Side-chain variation in a nanobody against a fungal SCP domain

The target was an SCP domain-containing protein from the fungal family Kickxellaceae, possibly a single domain of it: MLCLINALRSDQNLFPVVYHNKLIQLAQEHAEYQSTHQAVTHVDSAGQIGDRLTRLGFQWSVLAENVGAGAPNVTAMMNVWVKSPRHLANILHPDIKYLGAGVSKGYWVQDFAAPLKNEHNLLKEKIETCPSTSNPTIYT

The starting binder was a nanobody, numbered here sequentially along its chain: QLQLVESGGGLVQAGGSLRLSCTASGSTISMGWFRQGPGKEREFVAVIDWEPDMTYYVDSVKGRFTISRDNAKNTLYLQMNSLKSEDTAVYYCAAKTAAEGGKMYWGKGTRVTVSS

Here is the predicted structure of the unmutated complex.
């Protein structure tokens, strides 16, 4: 997912996004909500996305979310979102910096955020980067 | 209005090294490099956030290029080692500020030519 997003962003002269563990948790929790309720929705009984992310300890200034269902893999889900102008606009949002993604029983969530100014020391966690696709080493 | 001034471009032989600099006129939250090769669209190269351990590189430059910044001088650096002819491009400094959402500031660019 990250490599596909950052290729699109590079083509649009945007800085890349990186994974953030709190956004991964946010997205996965909502993917599980969607699968339990068998609904594609931005609604979550745990509250609005901003309040949910704030409770995880992430102070945010921008949030964007894509949701979907029925795609068999990441590439298929990304193709659906890229073909939708509203979803593509979230992927290409100029201010986002962090990515989280989740899937549960065919229900997908993709969350993007920008931090509230320079909150790095409070929000700094292990951040994954895009693995090199030019190195086909098997990752186990 | 943030101003970005690049320097350090030039002609270098393949396998050689160059260091690019970009000085910002004010505070930034992110700074990075893009490049535009002959007949190509501009592409992302590297970015550094306001903390040095948050860096990202395009795969083609990983292990050869190092981005860094001096916050006291508002200066961004790109150390380019093991240069290849494919690295020939105009290199652009880019930056964002906390005050203006959505806006990317751009330098005029500095030309790098890698001869074979």
């Amino acid at each position: 997912m990250l490599c596909l997003i950052n290729a699109l962003r590079s083509d649009q002269n945007l800085f890349p996004v990186v994974y953030h563990n709190k956004l991964i948790q946010l997205a996965q929790e909502h993917a599980e909500y969607q699968s339990t309720h068998q609904a594609v929705t931005h609604v979550d009984s745990a509250g609005q996305i901003g309040d949910r992310l704030t409770r995880l300890g992430f102070q945010w200034s921008v949030l964007a979310e894509n949701v979907g269902a029925g795609a068999p893999n990441v590439t298929a889900m990304m193709n659906v979102w890229v073909k939708s102008p509203r979803h593509l606009a979230n992927i290409l949002h100029p201010d986002i910096k962090y990515l989280g993604a989740g899937v549960s029983k065919g229900y997908w969530v993709q969350d993007f955020a920008a931090p509230l100014k320079n909150e790095h020391n409070l929000l700094k966690e292990k951040i994954e980067t895009c693995p090199s696709t030019s190195n086909p080493t098997i990752y186990t | 209005q943030l101003q970005l001034v690049e320097s350090g471009g030039g002609l270098v032989q393949a396998g050689g090294s160059l260091r690019l600099s970009c000085t910002a006129s004010g505070s930034t939250i992110s700074m990075g490099w893009f490049r535009q090769g002959p007949g190509k669209e501009r592409e992302f190269v590297a970015v550094i956030d306001w903390e040095p351990d948050m860096t990202y590189y395009v795969d083609s430059v990983k292990g050869r290029f190092t981005i860094s910044r001096d916050n006291a001088k508002n200066t961004l650096y790109l150390q380019m080692n093991s240069l290849k002819s494919e690295d020939t491009a105009v290199y652009y400094c880019a930056a964002k500020t906390a005050a203006e959402g959505g806006k990317m500031y751009w330098g005029k660019g500095t030309r790098v030519t890698v001869s074979s």

The target site centred on the loop from Asn13 to Val18, which includes Phe15 and Pro16, and took in Pro94, Asp95 and Lys97. All structures and binding outcomes were computed, and none was measured.

The first mutant was Ser30Ala/Trp50Phe/Glu51Asp/Asp53Gly. Binder Ser30 lay against target Phe15, Trp50 and Glu51 grazed target His120, and Asp53 had no stable partner. Introduced into the starting design, the mutations produced no net change in predicted binding and were set aside. The binder shifted, Ala30 still met target Phe15, and Asp51 brushed target Tyr98 and Pro115. Most of the altered residues were probably too peripheral to matter much.

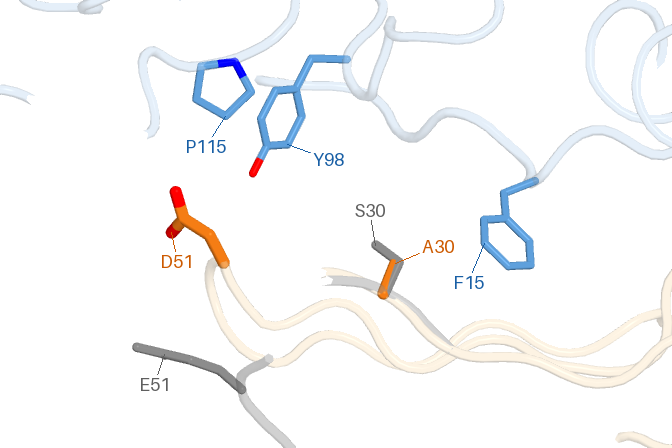
Glu51Asp and Ser30Ala, with old side chains gray, new ones orange, and target Phe15, Tyr98 and Pro115 blue. Here and below, any dashes link polar atoms that lie close in one sampled model; some don't hold up in repeat predictions, and the text doesn't count them.

Gly32Tyr/Trp50Asn replaced residues that lightly touched target Phe15 and His120, respectively. With this pair in place, the nanobody was predicted to bind far worse, and no reliable complex emerged. Tyrosine may have needed more room than the glycine position offered.

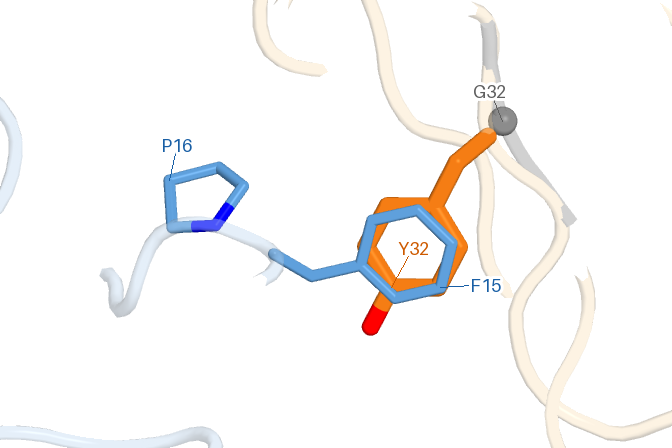
Gly32Tyr overlaid on the earlier pose, with target Phe15 and Pro16.

In Val47Tyr/Asp49His/Asp53Ala/Met104Thr, the original valine covered target Phe15 and Pro16, Asp49 formed a salt bridge with target Lys97, Asp53 was unengaged, and the methionine met target Phe15. When these mutations were made, computed binding fell sharply. The binder could not be placed with confidence, perhaps because a charge pair and nonpolar packing were disturbed together.

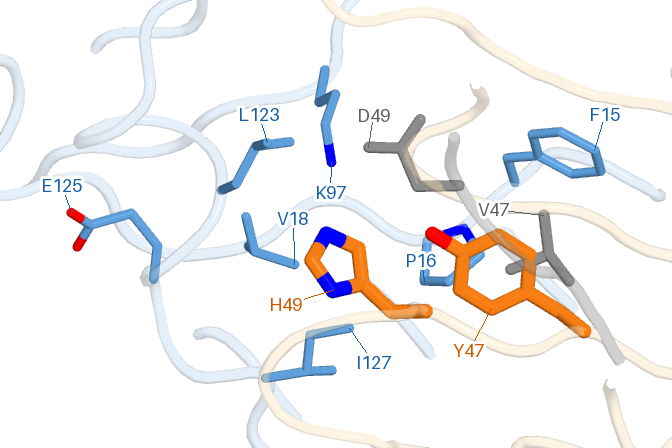
Val47Tyr and Asp49His with target Phe15, Pro16, Val18 and Lys97.

Ser30Ala/Gly101Pro changed the serine resting on target Phe15 and a glycine skirting target Asp95. The pair produced a gain in predicted binding and became the running best. Both new residues kept those contacts, while the pose shifted and binder Tyr56 left target Thr129. Alanine may suit the aromatic ring, and proline may stiffen the binder loop, but the contacts did not explain the gain, and neither mutation was tested alone.

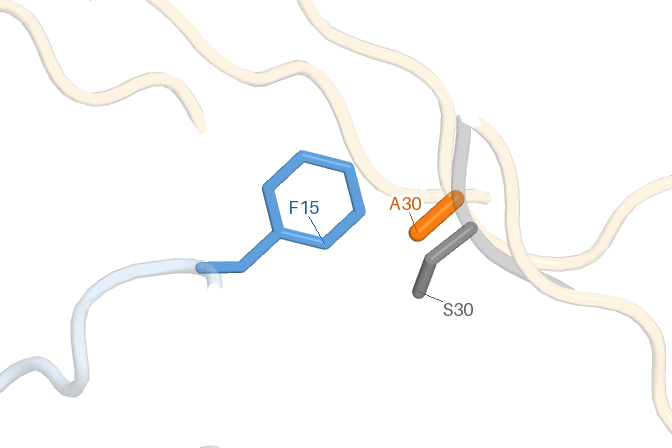
Ser30Ala with target Phe15.

Ala94Phe/Lys96Phe altered two binder neighbours of target Phe15. The lysine also hydrogen-bonded to the backbone of target Pro94 and paired with target Asp95. Carrying both phenylalanines, the binder was expected to bind far worse and had no dependable pose. Phenylalanine can make neither polar interaction, and the added rings probably crowded the target's own.

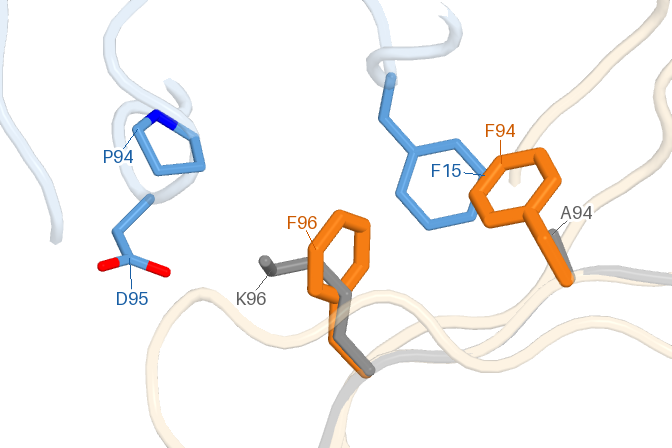
Lys96Phe and Ala94Phe overlaid on the earlier pose, with target Phe15, Pro94 and Asp95.

Gly32Ala/Val47Ala/Lys96Pro/Gly102Ala replaced the same lysine, the glycine and valine beside target Phe15, and Gly102, whose backbone hydrogen-bonded to target Asp95. Once these changes were made, modelled binding dropped steeply. No trustworthy structure resulted, though thinner packing and loss of the lysine's amino group were plausible causes.

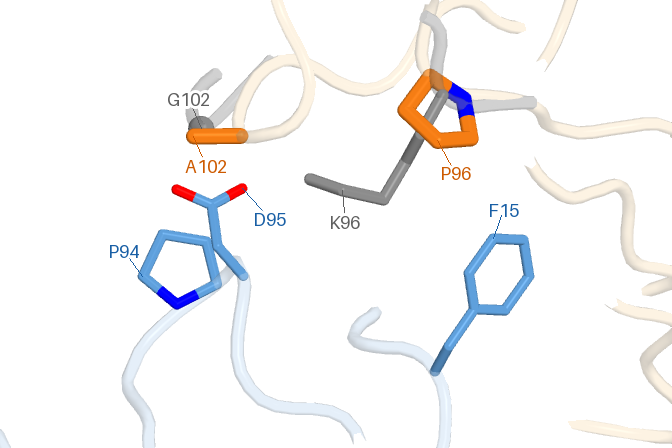
Lys96Pro and Gly102Ala overlaid on the earlier pose, with target Phe15, Pro94 and Asp95.

Asp49Glu/Glu51Arg lengthened the partner of target Lys97 and reversed the charge of a residue now grazing target Lys117. Introduced into the running best, it produced a loss in predicted binding. Glu49 kept the salt bridge and Arg51 hydrogen-bonded to target His120, but binder Phe44 lost its packing against target Ser10. A positive charge near the target's lysines may have cost more than the new bond returned.

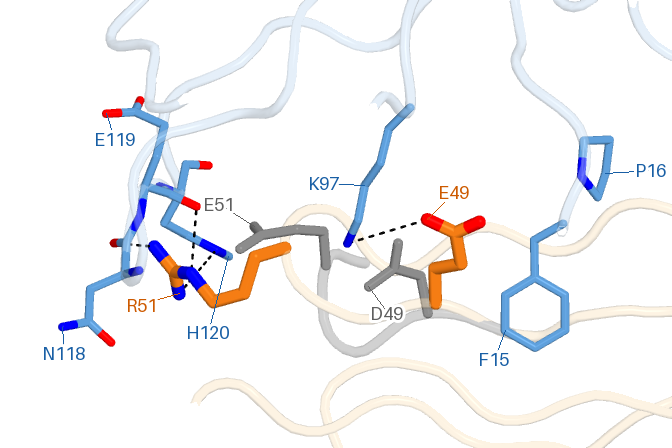
Glu51Arg and Asp49Glu with target Phe15, Lys97, Glu119 and His120.

Ala30Val/Asp49Tyr/Ala95Phe/Pro101Tyr enlarged four binder residues. Ala30 rested on target Phe15, which Ala95 only brushed, while Asp49 paired with target Lys97 and Pro101 grazed target Asp95. With these mutations in place, predicted binding was far weaker and the pose uncertain. Added bulk and removal of the acidic group could both have contributed.

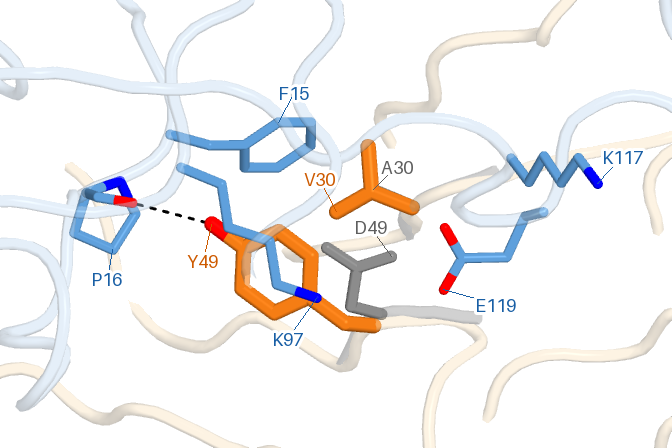
Asp49Tyr and Ala30Val with target Phe15, Pro16 and Lys97.

Ala30Tyr/Met104Val exchanged two residues lying against target Phe15. When both were changed, computed binding went down markedly. The replacements still met that ring, and Tyr30 reached target Lys97, but the binder moved: its Phe34 left target Leu14 and its Phe44 left target Phe15. The larger residue may have levered the surfaces apart.

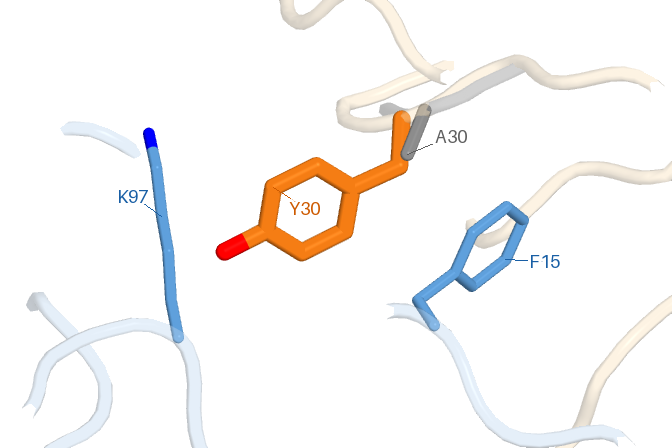
Ala30Tyr with target Phe15 and Lys97.

In Met54Val/Ala94Val, the methionine had rested on target Val18 and the alanine on target Phe15. The mutations produced a large loss in predicted binding. Val54 found no lasting partner, and although Val94 still touched target Phe15, binder Phe44 no longer did. Valine was possibly too short at one position and too broad at the other.

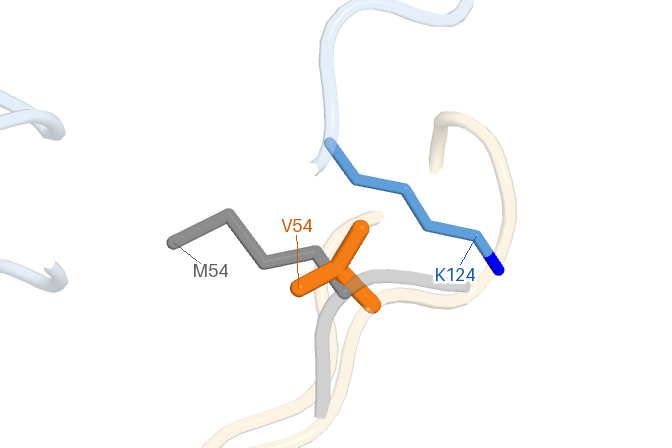
Met54Val with target Lys124.

Ile29Val/Ala98Ser/Lys103Thr/Met104Gln changed an isoleucine grazing target Lys97, two residues without stable contacts, and the methionine on target Phe15. So altered, the nanobody was expected to bind worse. Gln104 hydrogen-bonded to the backbone of target Asn13 but gave up the ring, while the other positions behaved as before. The polar bond was probably a poor exchange for nonpolar packing.

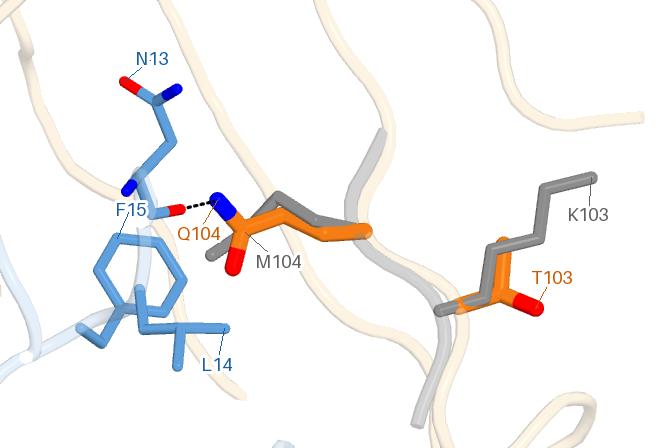
Met104Gln and Lys103Thr with target Asn13, Leu14 and Phe15.

In Val47Leu/Glu51Val/Pro52Ile/Met104Tyr, the old valine and methionine both met target Phe15, the glutamate skimmed target Lys117, and the proline had no regular partner. When these mutations were made, predicted binding went up, and the mutant became the running best. Leu47 preserved the packing against target Phe15 and Pro16, Val51 stayed peripheral, and Ile52 settled against target Lys97, Tyr98 and Pro115. Tyr104 lay across target Leu14, Phe15 and Pro94 and hydrogen-bonded to the Phe15 backbone. Together, the broader contacts apparently outweighed a lost hydrogen bond between binder Arg42 and target Asn13.

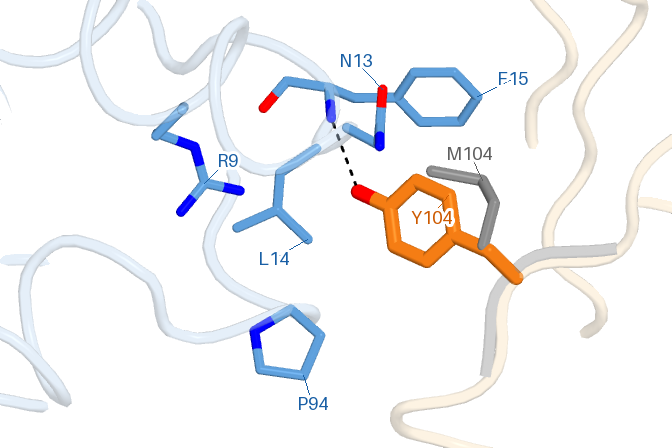
Met104Tyr with target Asn13, Leu14, Phe15 and Pro94.

Leu47Tyr/Trp50Ser/Val51Ser/Tyr104Ile replaced two residues covering target Phe15, an unengaged tryptophan, and the valine skirting target Pro115 and Lys117. Introduced into the running best, the set produced a heavy loss in modelled binding and left no credible pose. Tyrosine may have been too bulky at position 47, and isoleucine lacked the ring and hydroxyl of Tyr104.

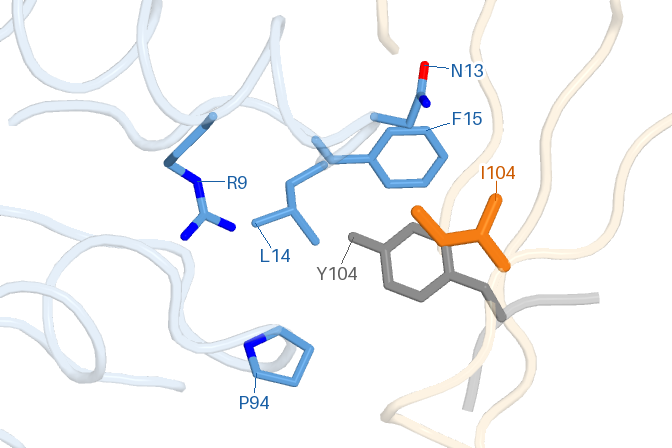
Tyr104Ile with target Leu14, Phe15 and Pro94.

Met31Ile/Gly32Pro/Gly102Arg/Tyr104Phe altered two residues at the fringe of target Phe15, the glycine bonded to target Asp95, and the tyrosine bonded to the target backbone. With all four in place, the binder was predicted to bind far worse and could not be reliably positioned. Replacing the glycines may have strained its backbone, so the missing hydroxyl could not be singled out.

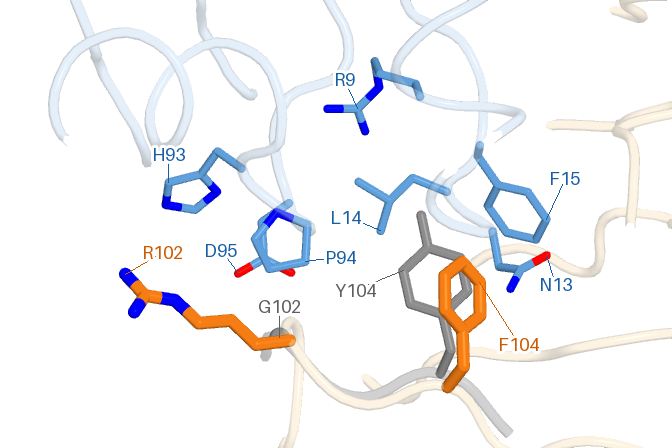
Tyr104Phe and Gly102Arg overlaid on the earlier pose, with target Phe15, Pro94 and Asp95.

Ile52Val/Tyr104Gln changed the isoleucine on target Lys97, Tyr98 and Pro115 and the tyrosine across target Leu14, Phe15 and Pro94. When the pair was introduced, computed binding fell a long way. Val52 reached only target Tyr98. Gln104 still met target Phe15 and, like binder Arg42, hydrogen-bonded to target Asn13. These bonds seemingly could not replace the lost packing.

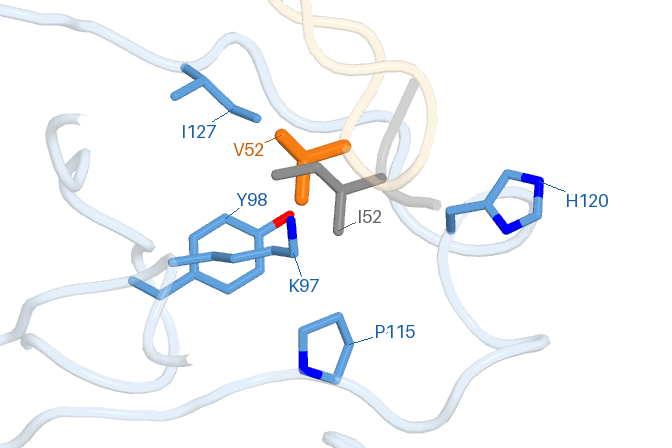
Ile52Val with target Lys97, Tyr98 and Pro115.

The best design overall carried Ser30Ala/Val47Leu/Glu51Val/Pro52Ile/Gly101Pro/Met104Tyr and was predicted to bind far better than the start, with a confidently modelled interface: QLQLVESGGGLVQAGGSLRLSCTASGSTIAMGWFRQGPGKEREFVALIDWVIDMTYYVDSVKGRFTISRDNAKNTLYLQMNSLKSEDTAVYYCAAKTAAEPGKYYWGKGTRVTVSS

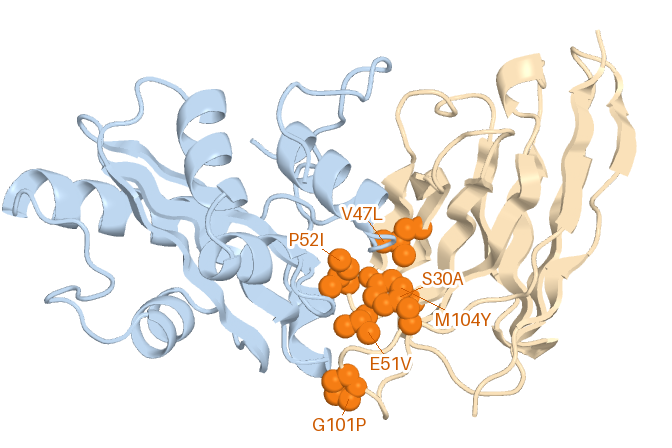
The final complex, with the target pale blue, the binder pale orange, and side chains differing from the start as orange spheres.

The predictions favored a close nonpolar enclosure of target Phe15, built from binder Phe34, Phe44, Leu47 and Tyr104, with small residues at positions 30, 32 and 94. Binder Ile52, Met54 and Tyr56 extended the packing onto neighbouring target surfaces. The favored polar contacts joined binder Asp49 to target Lys97, and binder Lys96 and the Gly102 backbone to target Asp95. Because mutations always came in groups, these individual preferences remained inferences. Taken together, the predictions argued against crowding target Phe15, removing the charge pairs, or trading broad packing at binder positions 52 and 104 for smaller or more polar side chains.